# Reading a nanobody interface on Sm D3

How can one binder accommodate nonpolar side chains, the backbone of a strand, and a loop bearing opposite charges? That is the problem posed by this site on small nuclear ribonucleoprotein Sm D3, from Extremaceae.

Target sequence: MTSTIGIPIKLLNEATGHLVTVEIDSGQTYRGKLIEAEDNMNCQLENINVTQRDGRVTHLDRVYIRGSHVRLFIVPDMLK

Starting nanobody (VHH): QVQLVESGGGLVQAGGSLRLSCAASGFTSSILYTYWYRQAPGKEREWVAAIDMNGGSTRYADSVKGRFTISRDNAKNTVYLQMNSLKPEDTAVYYCNVITRPGDDVYAIYWGQGTQVTVSA

This is the structural model for those sequences.
Amino acid sequence: MTSTIGIPIKLLNEATGHLVTVEIDSGQTYRGKLIEAEDNMNCQLENINVTQRDGRVTHLDRVYIRGSHVRLFIVPDMLK
Amino acid sequence: QVQLVESGGGLVQAGGSLRLSCAASGFTSSILYTYWYRQAPGKEREWVAAIDMNGGSTRYADSVKGRFTISRDNAKNTVYLQMNSLKPEDTAVYYCNVITRPGDDVYAIYWGQGTQVTVSA
Repeated sequence: MTSTIGIPIKLLNEATGHLVTVEIDSGQTYRGKLIEAEDNMNCQLENINVTQRDGRVTHLDRVYIRGSHVRLFIVPDMLK
Repeated sequence: QVQLVESGGGLVQAGGSLRLSCAASGFTSSILYTYWYRQAPGKEREWVAAIDMNGGSTRYADSVKGRFTISRDNAKNTVYLQMNSLKPEDTAVYYCNVITRPGDDVYAIYWGQGTQVTVSA
């Protein structure tokens, strides 16, 4: 059962275990496996490539991202 | 260059009204859904209202039904939240949230920066 009320939270929860992209308000982009997402959009990722605004890429094993800093989530379409 | 900009927040006395705007720009794919969320100090972000951009169907949280109205102006790529009969409990930062589909296999979920609404007793 799906409603418009819960679509952003549902999409994020369904993406657990999958590769996601998270852009934060600083312009940094985190691409990694979503381990956990909270209802307030806080999330934990693993095996992350971090892309800086200038394009430089670094790697992190784990990161916790506060939902208040998230500008963009890109998640796979799990409903098809 | 994608932007969501909320505006229209402010200080208002209980019983008053405000209209919030969420202006969307730079999107290359259609916006599917637009949401308003709010976050009061020390509380978690909560859903307020939603509009399906295809067909215009709307839904509201029980706490705002009959007082708040979500609407759209597709020509301006803008969604509004008309807030009437405001209560001190409506004090929060109000956030715009949109879902788009930039490719066949993904959804993109964007958040705006928020606009402060303060309702004094």

Each effect described here rests on how a structure-predicting model rates the interface, so structures and outcomes alike are computed, not measured. Numbering is sequential along each chain, with no antibody scheme. Every round makes substitutions in the nanobody and is compared with the reference, the best design so far.

## Round 1

Q: Ile99, in CDR3, rests against the target's Ile7, Pro8 and Leu11. What does p.Ile99Val do?

A: Predicted affinity increases, and this becomes the reference. Valine keeps Ile7 and Pro8 but gives up Leu11. Binder Tyr35 gains target Ile5, while binder Arg101 and Asp104 part from target Lys80. A smaller nonpolar group may let the helix settle more comfortably.

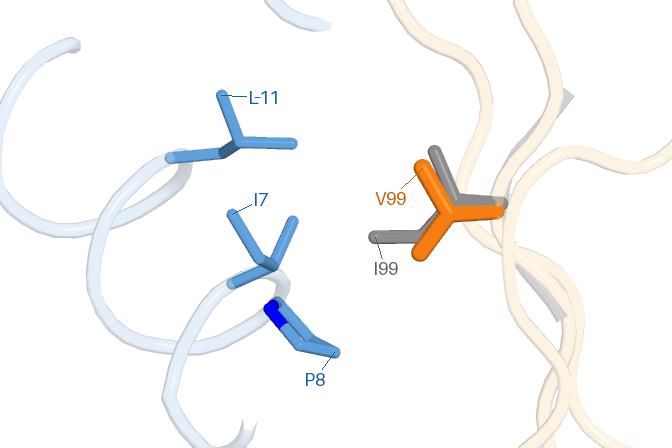
The p.Ile99Val site with target Ile7, Pro8 and Leu11; close-ups show old side chains gray, new ones orange and target residues blue. Dashes in these pictures mark polar contacts in a single prediction; the text follows the consensus of the predictions, so the two can differ.

## Round 2

Q: Asp105, in CDR3, shares a backbone hydrogen bond with target Asp77. How does p.Asp105Glu fare?

A: It ranks worse and is dropped. The bond survives, so the contacts leave the loss unexplained.

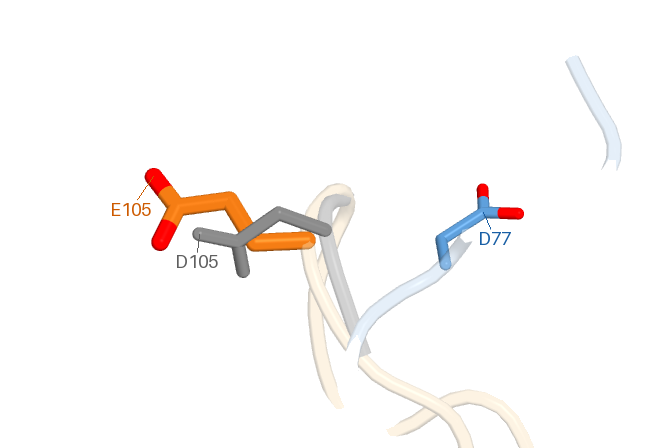
The p.Asp105Glu site with target Asp77.

## Round 3

Q: Arg59, in CDR2, lies against target Ile5. What follows from p.Arg59Ser?

A: Predicted affinity is essentially unchanged, and the reference stays. Serine only grazes Ile5, suggesting that the arginine contact contributes little.

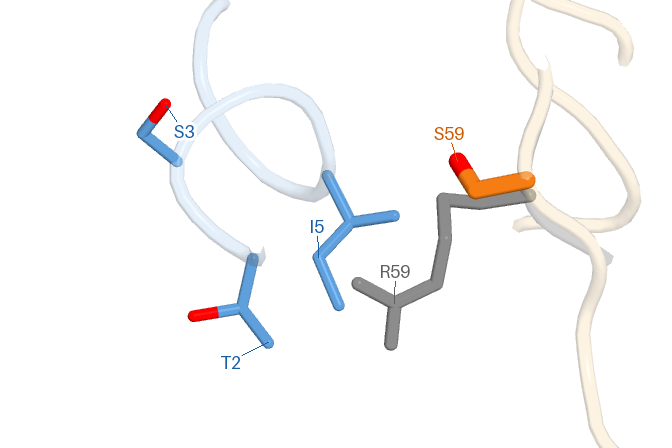
The p.Arg59Ser site with target Thr2, Ser3 and Ile5.

## Round 4

Q: What about p.Arg59Ala, at the same contact with target Ile5?

A: It ranks about level and is not kept. Alanine still touches Ile5. Apparently neither length nor positive charge is needed here.

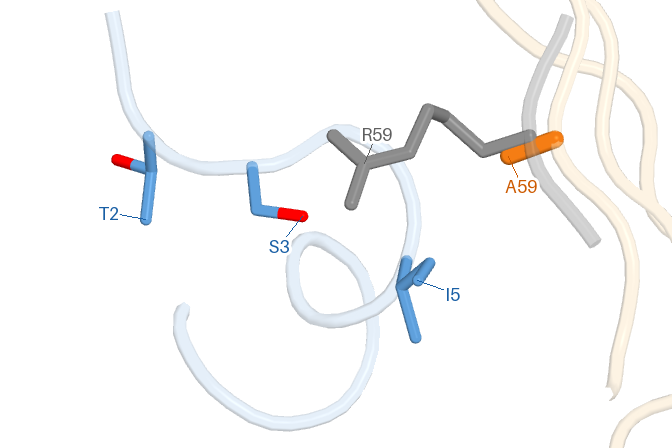
The p.Arg59Ala site with target Thr2, Ser3 and Ile5.

## Round 5

Q: Tyr33, in CDR1, touches target Thr4 and Ile7, and Val106, in CDR3, touches target Ile74 and Val75. What do p.Tyr33Ile and p.Val106Trp do together?

A: The variant is less likely to bind, by the model, and is discarded. Ile33 loses Ile7, Trp106 adds target Pro76, and binder Arg101 nears the like-charged target Lys80. Lost helix packing may outweigh the added contact, but neither substitution is isolated.

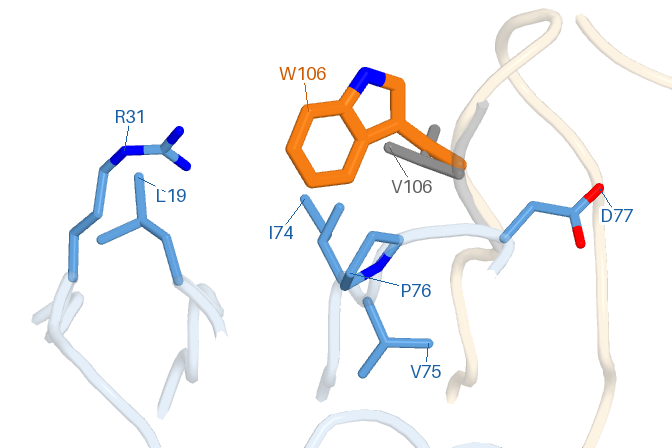
The p.Val106Trp site with nearby target residues, including Ile74, Val75 and Pro76.

## Round 6

Q: Tyr35, in CDR1, hydrogen-bonds to the backbone of target Thr4 and contacts Ile5 and Pro8. Tyr110, in CDR3, leans on target Leu72. How does p.Tyr35Met with p.Tyr110Arg compare?

A: The ranking holds about steady, as does the reference. Met35 makes no lasting target contact, while Arg110 retains Leu72. Both substitutions may be tolerated, or one may offset the other.

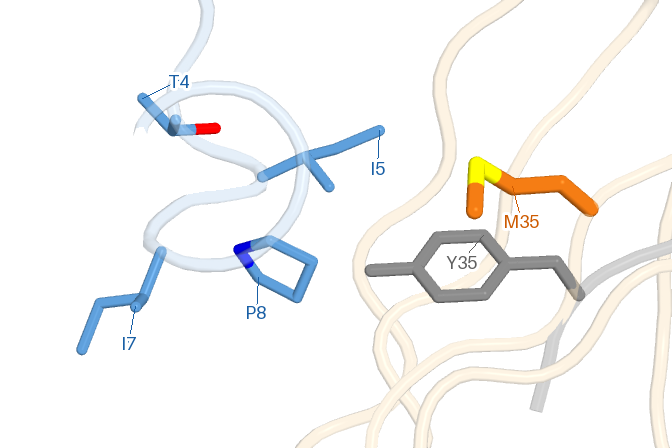
The p.Tyr35Met site with target Thr4, Ile5, Ile7 and Pro8.

## Round 7

Q: Arg101, in CDR3, forms a salt bridge with target Asp77. What is the effect of p.Arg101Lys?

A: It ranks better and becomes the reference. Lysine makes the same bridge, so the contacts do not explain the gain. Its more compact charged group may suit this loop.

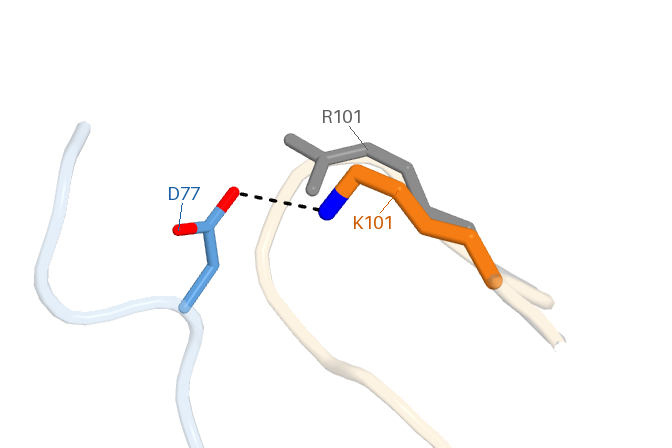
The p.Arg101Lys site with target Asp77.

## Round 8

Q: In CDR3, Tyr107 touches target Leu11 and Asp77, and Ile109 touches target Pro8, Leu11 and Phe73. Their backbones hydrogen-bond to target Val75 and Phe73, respectively. What comes of p.Tyr107Val with p.Ile109Leu?

A: Predicted affinity decreases sharply, and the pair is rejected. Both backbone bonds persist and Val107 picks up target Leu79, but both residues lose Leu11, and Leu109 stops packing against Phe73. Binder Val99 and Val106 also lose target Pro8 and Val75, respectively. Backbone pairing seems insufficient without snug nonpolar packing.

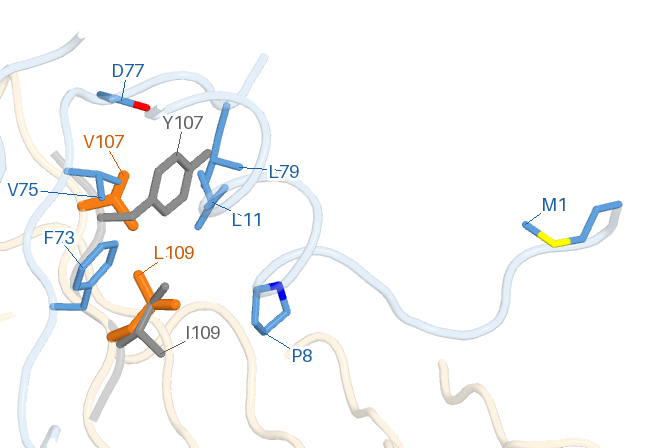
The p.Tyr107Val and p.Ile109Leu sites with target residues including Pro8, Leu11, Phe73, Val75 and Asp77.

## Round 9

Q: Asp52, in CDR2, has no stable target contact, while Asp105 bonds to the backbone of target Asp77. What happens with p.Asp52Ile and p.Asp105Arg?

A: The pair ranks far worse and is left behind. Ile52 reaches target Thr4, and Arg105 keeps the backbone bond. A positive charge near target Lys80 could be unfavorable, but the contacts show no clear cause.

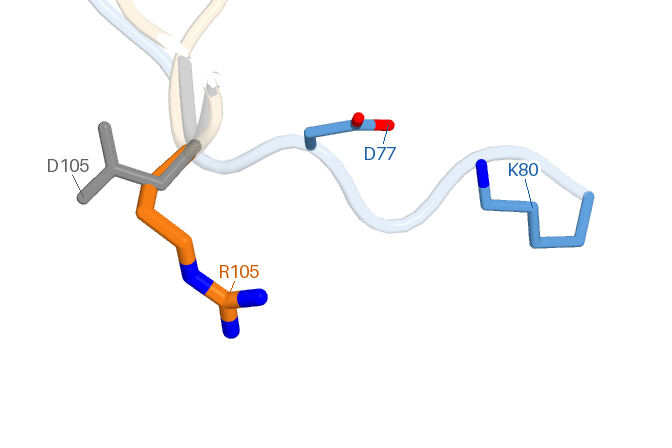
The p.Asp105Arg site with target Asp77 and Lys80.

## Round 10

Q: Tyr33 lies on target Ile7, and Lys101 pairs with target Asp77. How do p.Tyr33Gln and p.Lys101Arg fare together?

A: By the model, binding is much less likely, so the reference stands. Gln33 scarcely reaches Ile7. Arg101 keeps the salt bridge but sits near the positive target Lys80. Undoing round 7 probably costs something, and weaker helix packing may add to it.

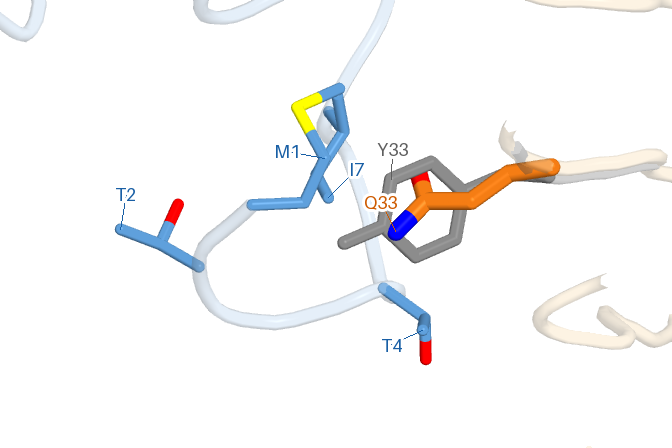
The p.Tyr33Gln site with target Met1, Thr2, Thr4 and Ile7.

## Round 11

Q: Asp104, in CDR3, only brushes target Asp77 and Lys80. What does p.Asp104Glu do?

A: Predicted affinity decreases, and aspartate stays. Glutamate brushes Asp77 alone. Drifting from the oppositely charged Lys80 might matter, though such faint contacts are weak evidence.

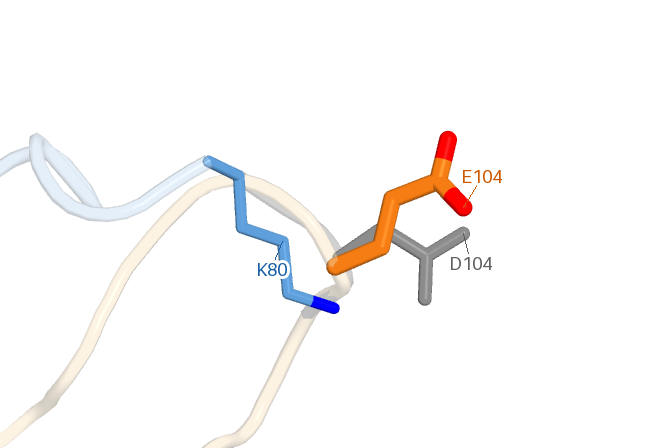
The p.Asp104Glu site with target Lys80.

## Round 12

Q: Tyr33 contacts target Ile7. How does p.Tyr33Met compare?

A: It ranks worse and is set aside. Methionine touches target Ile5 instead. Binder Tyr35 gains target Ile7 and a hydrogen bond to the Gly6 backbone, binder Glu44 meets target Asn40, and binder Val99 loses target Pro8. As in rounds 5 and 10, replacing the ring weakens this position's contact with Ile7, which plausibly helps seat the helix.

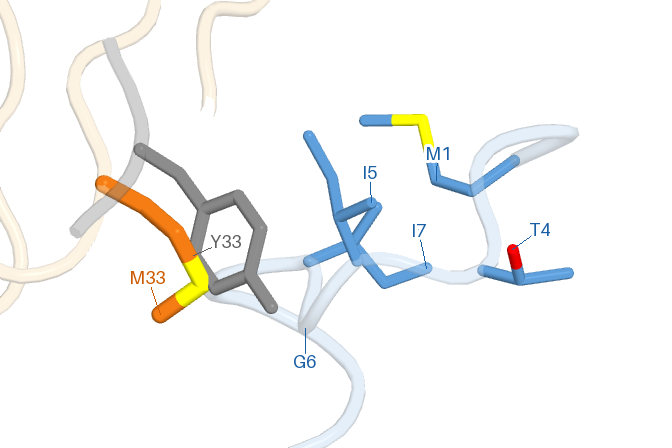
The p.Tyr33Met site with target Met1, Thr4, Ile5, Gly6 and Ile7.

## Round 13

Q: Tyr110 rests on target Leu72. What follows from p.Tyr110His?

A: Predicted affinity decreases steeply, and tyrosine remains. Histidine still touches Leu72, so the contacts offer no explanation. Its small polar ring may cover leucine less well than tyrosine or the long stem of arginine.

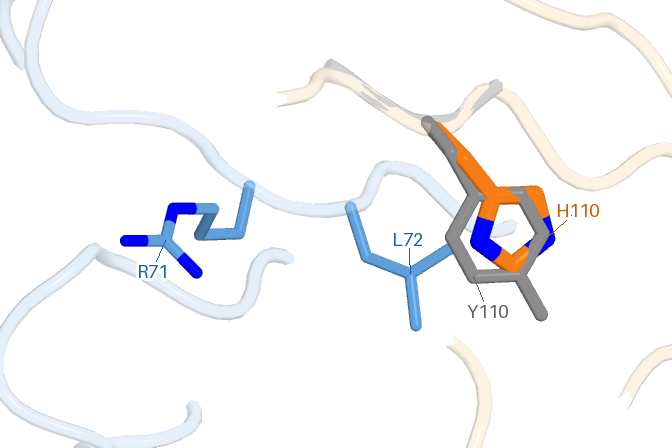
The p.Tyr110His site with target Arg71 and Leu72.

## Round 14

Q: Val99 touches target Pro8 in this reference. What is the effect of p.Val99Ile?

A: The model finds it less likely to bind, so valine stays. Isoleucine contacts target Ile7, Pro8 and Leu11, and binder Glu44 meets target Asn40. In agreement with round 1, fit seems to matter more here than reach.

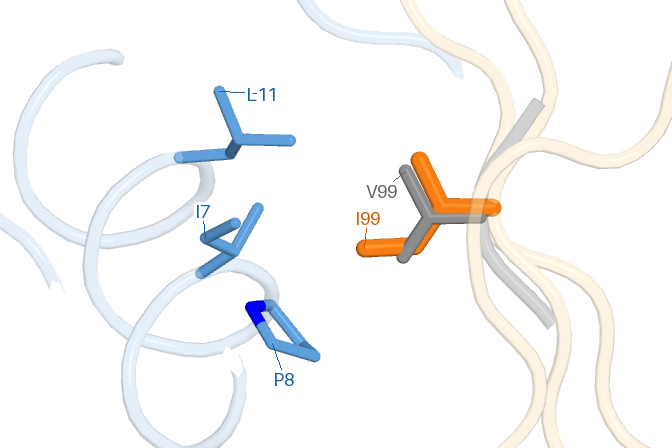
The p.Val99Ile site with target Ile7, Pro8 and Leu11.

## Round 15

Q: What about p.Val99Asp, at the same contact with target Pro8?

A: It ranks far worse and is rejected. The model cannot place this binder reliably, so its contacts are unknown. Burying a carboxylate against a nonpolar helix face would probably cost hydration with little in return.

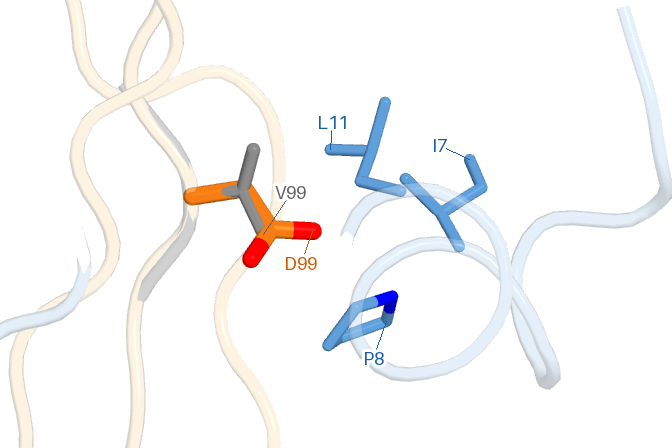
The p.Val99Asp variant laid onto the earlier design's pose, with target Ile7, Pro8 and Leu11.

## Round 16

Q: Val106 touches target Ile74 and Val75, while Ile109 touches target Pro8, Leu11 and Phe73. What do p.Val106Arg and p.Ile109Leu do together?

A: Binding becomes far less likely, by the model, and neither is kept. Arg106 loses Val75. Leu109 loses Leu11 but keeps its backbone bond to Phe73, and binder Val99 loses Pro8. Round 8 shares p.Ile109Leu and a large drop, which casts suspicion on leucine's different branching without isolating it.

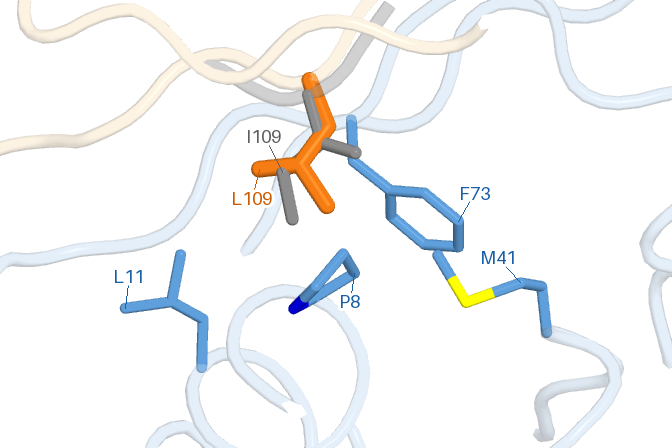
The p.Ile109Leu site with target Pro8, Leu11, Met41 and Phe73.

## Round 17

Q: Tyr35 lies against target Ile5 and Pro8. How does p.Tyr35Glu fare?

A: Predicted affinity decreases greatly, and the reference is retained. Glutamate contacts target Gly6, Ile7 and Pro8 and hydrogen-bonds to the Ile7 backbone, while binder Trp47 gains Gly6. The new bond probably cannot repay placing a charge in such nonpolar surroundings.

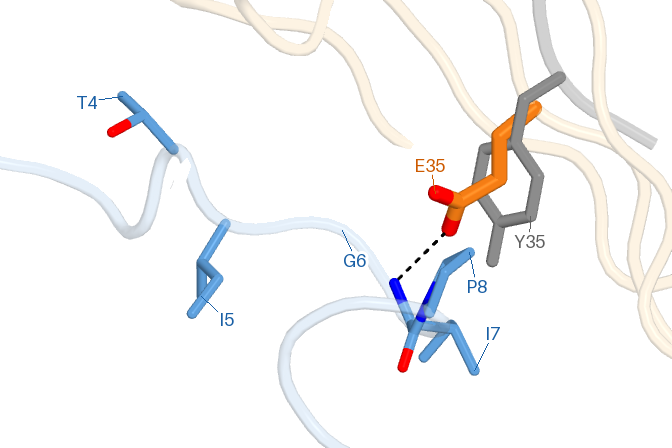
The p.Tyr35Glu site with target Thr4, Ile5, Gly6, Ile7 and Pro8.

## Round 18

Q: Val106 touches target Ile74 and Val75, and Tyr110 touches target Leu72. What comes of p.Val106Tyr with p.Tyr110Lys?

A: The pair ranks better and becomes the reference. Tyr106 contacts Ile74 alone, and Lys110 retains Leu72. Binder Val99 gains target Ile7, while binder Ile109 loses target Leu11. A ring and a long aliphatic stem may cover the strand's nonpolar side chains well, but the credit cannot be divided.

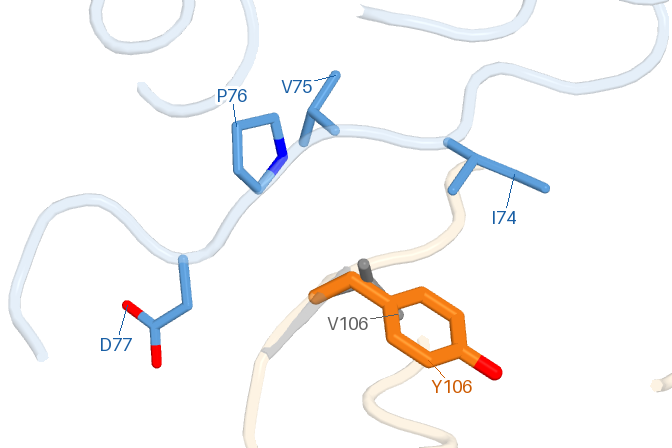
The p.Val106Tyr site with target Ile74, Val75, Pro76 and Asp77.

## Round 19

Q: Tyr35 hydrogen-bonds to the backbone of target Thr4 and packs against Thr4, Ile5 and Pro8. What does p.Tyr35Trp do?

A: It ranks far worse and is discarded. Tryptophan loses the hydrogen bond and contacts target Gly6, Ile7 and Pro8. Binder Tyr33 trades target Thr4 and Ile7 for Ile5 and Gly6, binder Trp47 loses Ile5, and binder Tyr37 gains Pro8. Since methionine also lacks the bond without a net loss in round 6, displacement by the bulky ring is the likelier cause.

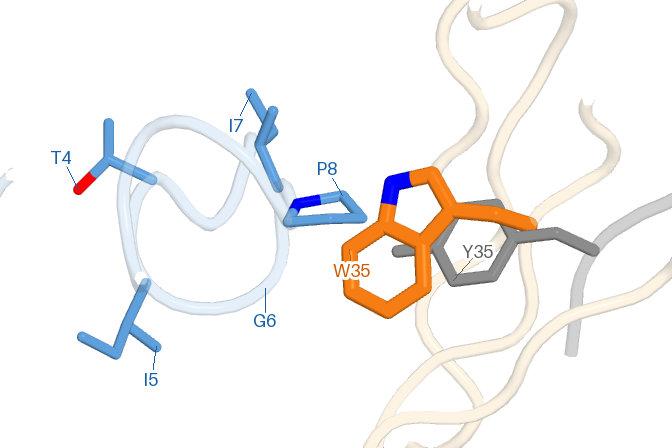
The p.Tyr35Trp site with target Thr4, Ile5, Gly6, Ile7 and Pro8.

## What this target wants from a binder

The best design comes from round 18 and carries p.Ile99Val, p.Arg101Lys, p.Val106Tyr and p.Tyr110Lys. It ranks far better than the start, and its interface is predicted with confidence.

Final sequence: QVQLVESGGGLVQAGGSLRLSCAASGFTSSILYTYWYRQAPGKEREWVAAIDMNGGSTRYADSVKGRFTISRDNAKNTVYLQMNSLKPEDTAVYYCNVVTKPGDDYYAIKWGQGTQVTVSA

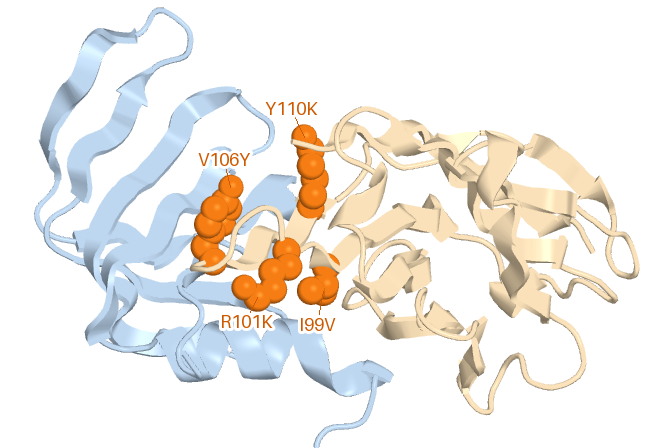
The whole final complex, with the target pale blue, the binder pale orange and side chains that differ from the start as orange spheres.

Against the target's helical stretch from Thr4 to Leu11, the predictions favor closely fitted, uncharged side chains: tyrosine at binder positions 33 and 35 and a small nonpolar valine at 99, with framework Trp47 resting on target Ile5. They disfavor acids at 35 and 99, tryptophan at 35 and methionine at 33. Binder position 59 appears tolerant.

Along the target's strand and adjoining loop, binder residues 105, 107, 109 and 111 make backbone hydrogen bonds to target Asp77, Val75, Phe73 and Arg71, respectively. The predictions favor keeping binder Tyr107 and Ile109, which pack against the helix, and adding Tyr106 and Lys110 as a pair over target Ile74 and Leu72. Histidine at 110 is best avoided.

At target Asp77, the predictions favor a salt bridge from lysine over arginine at binder position 101, and aspartate over glutamate at 104 and 105. Throughout, they give no reason to prefer a side chain simply because it touches more of the target.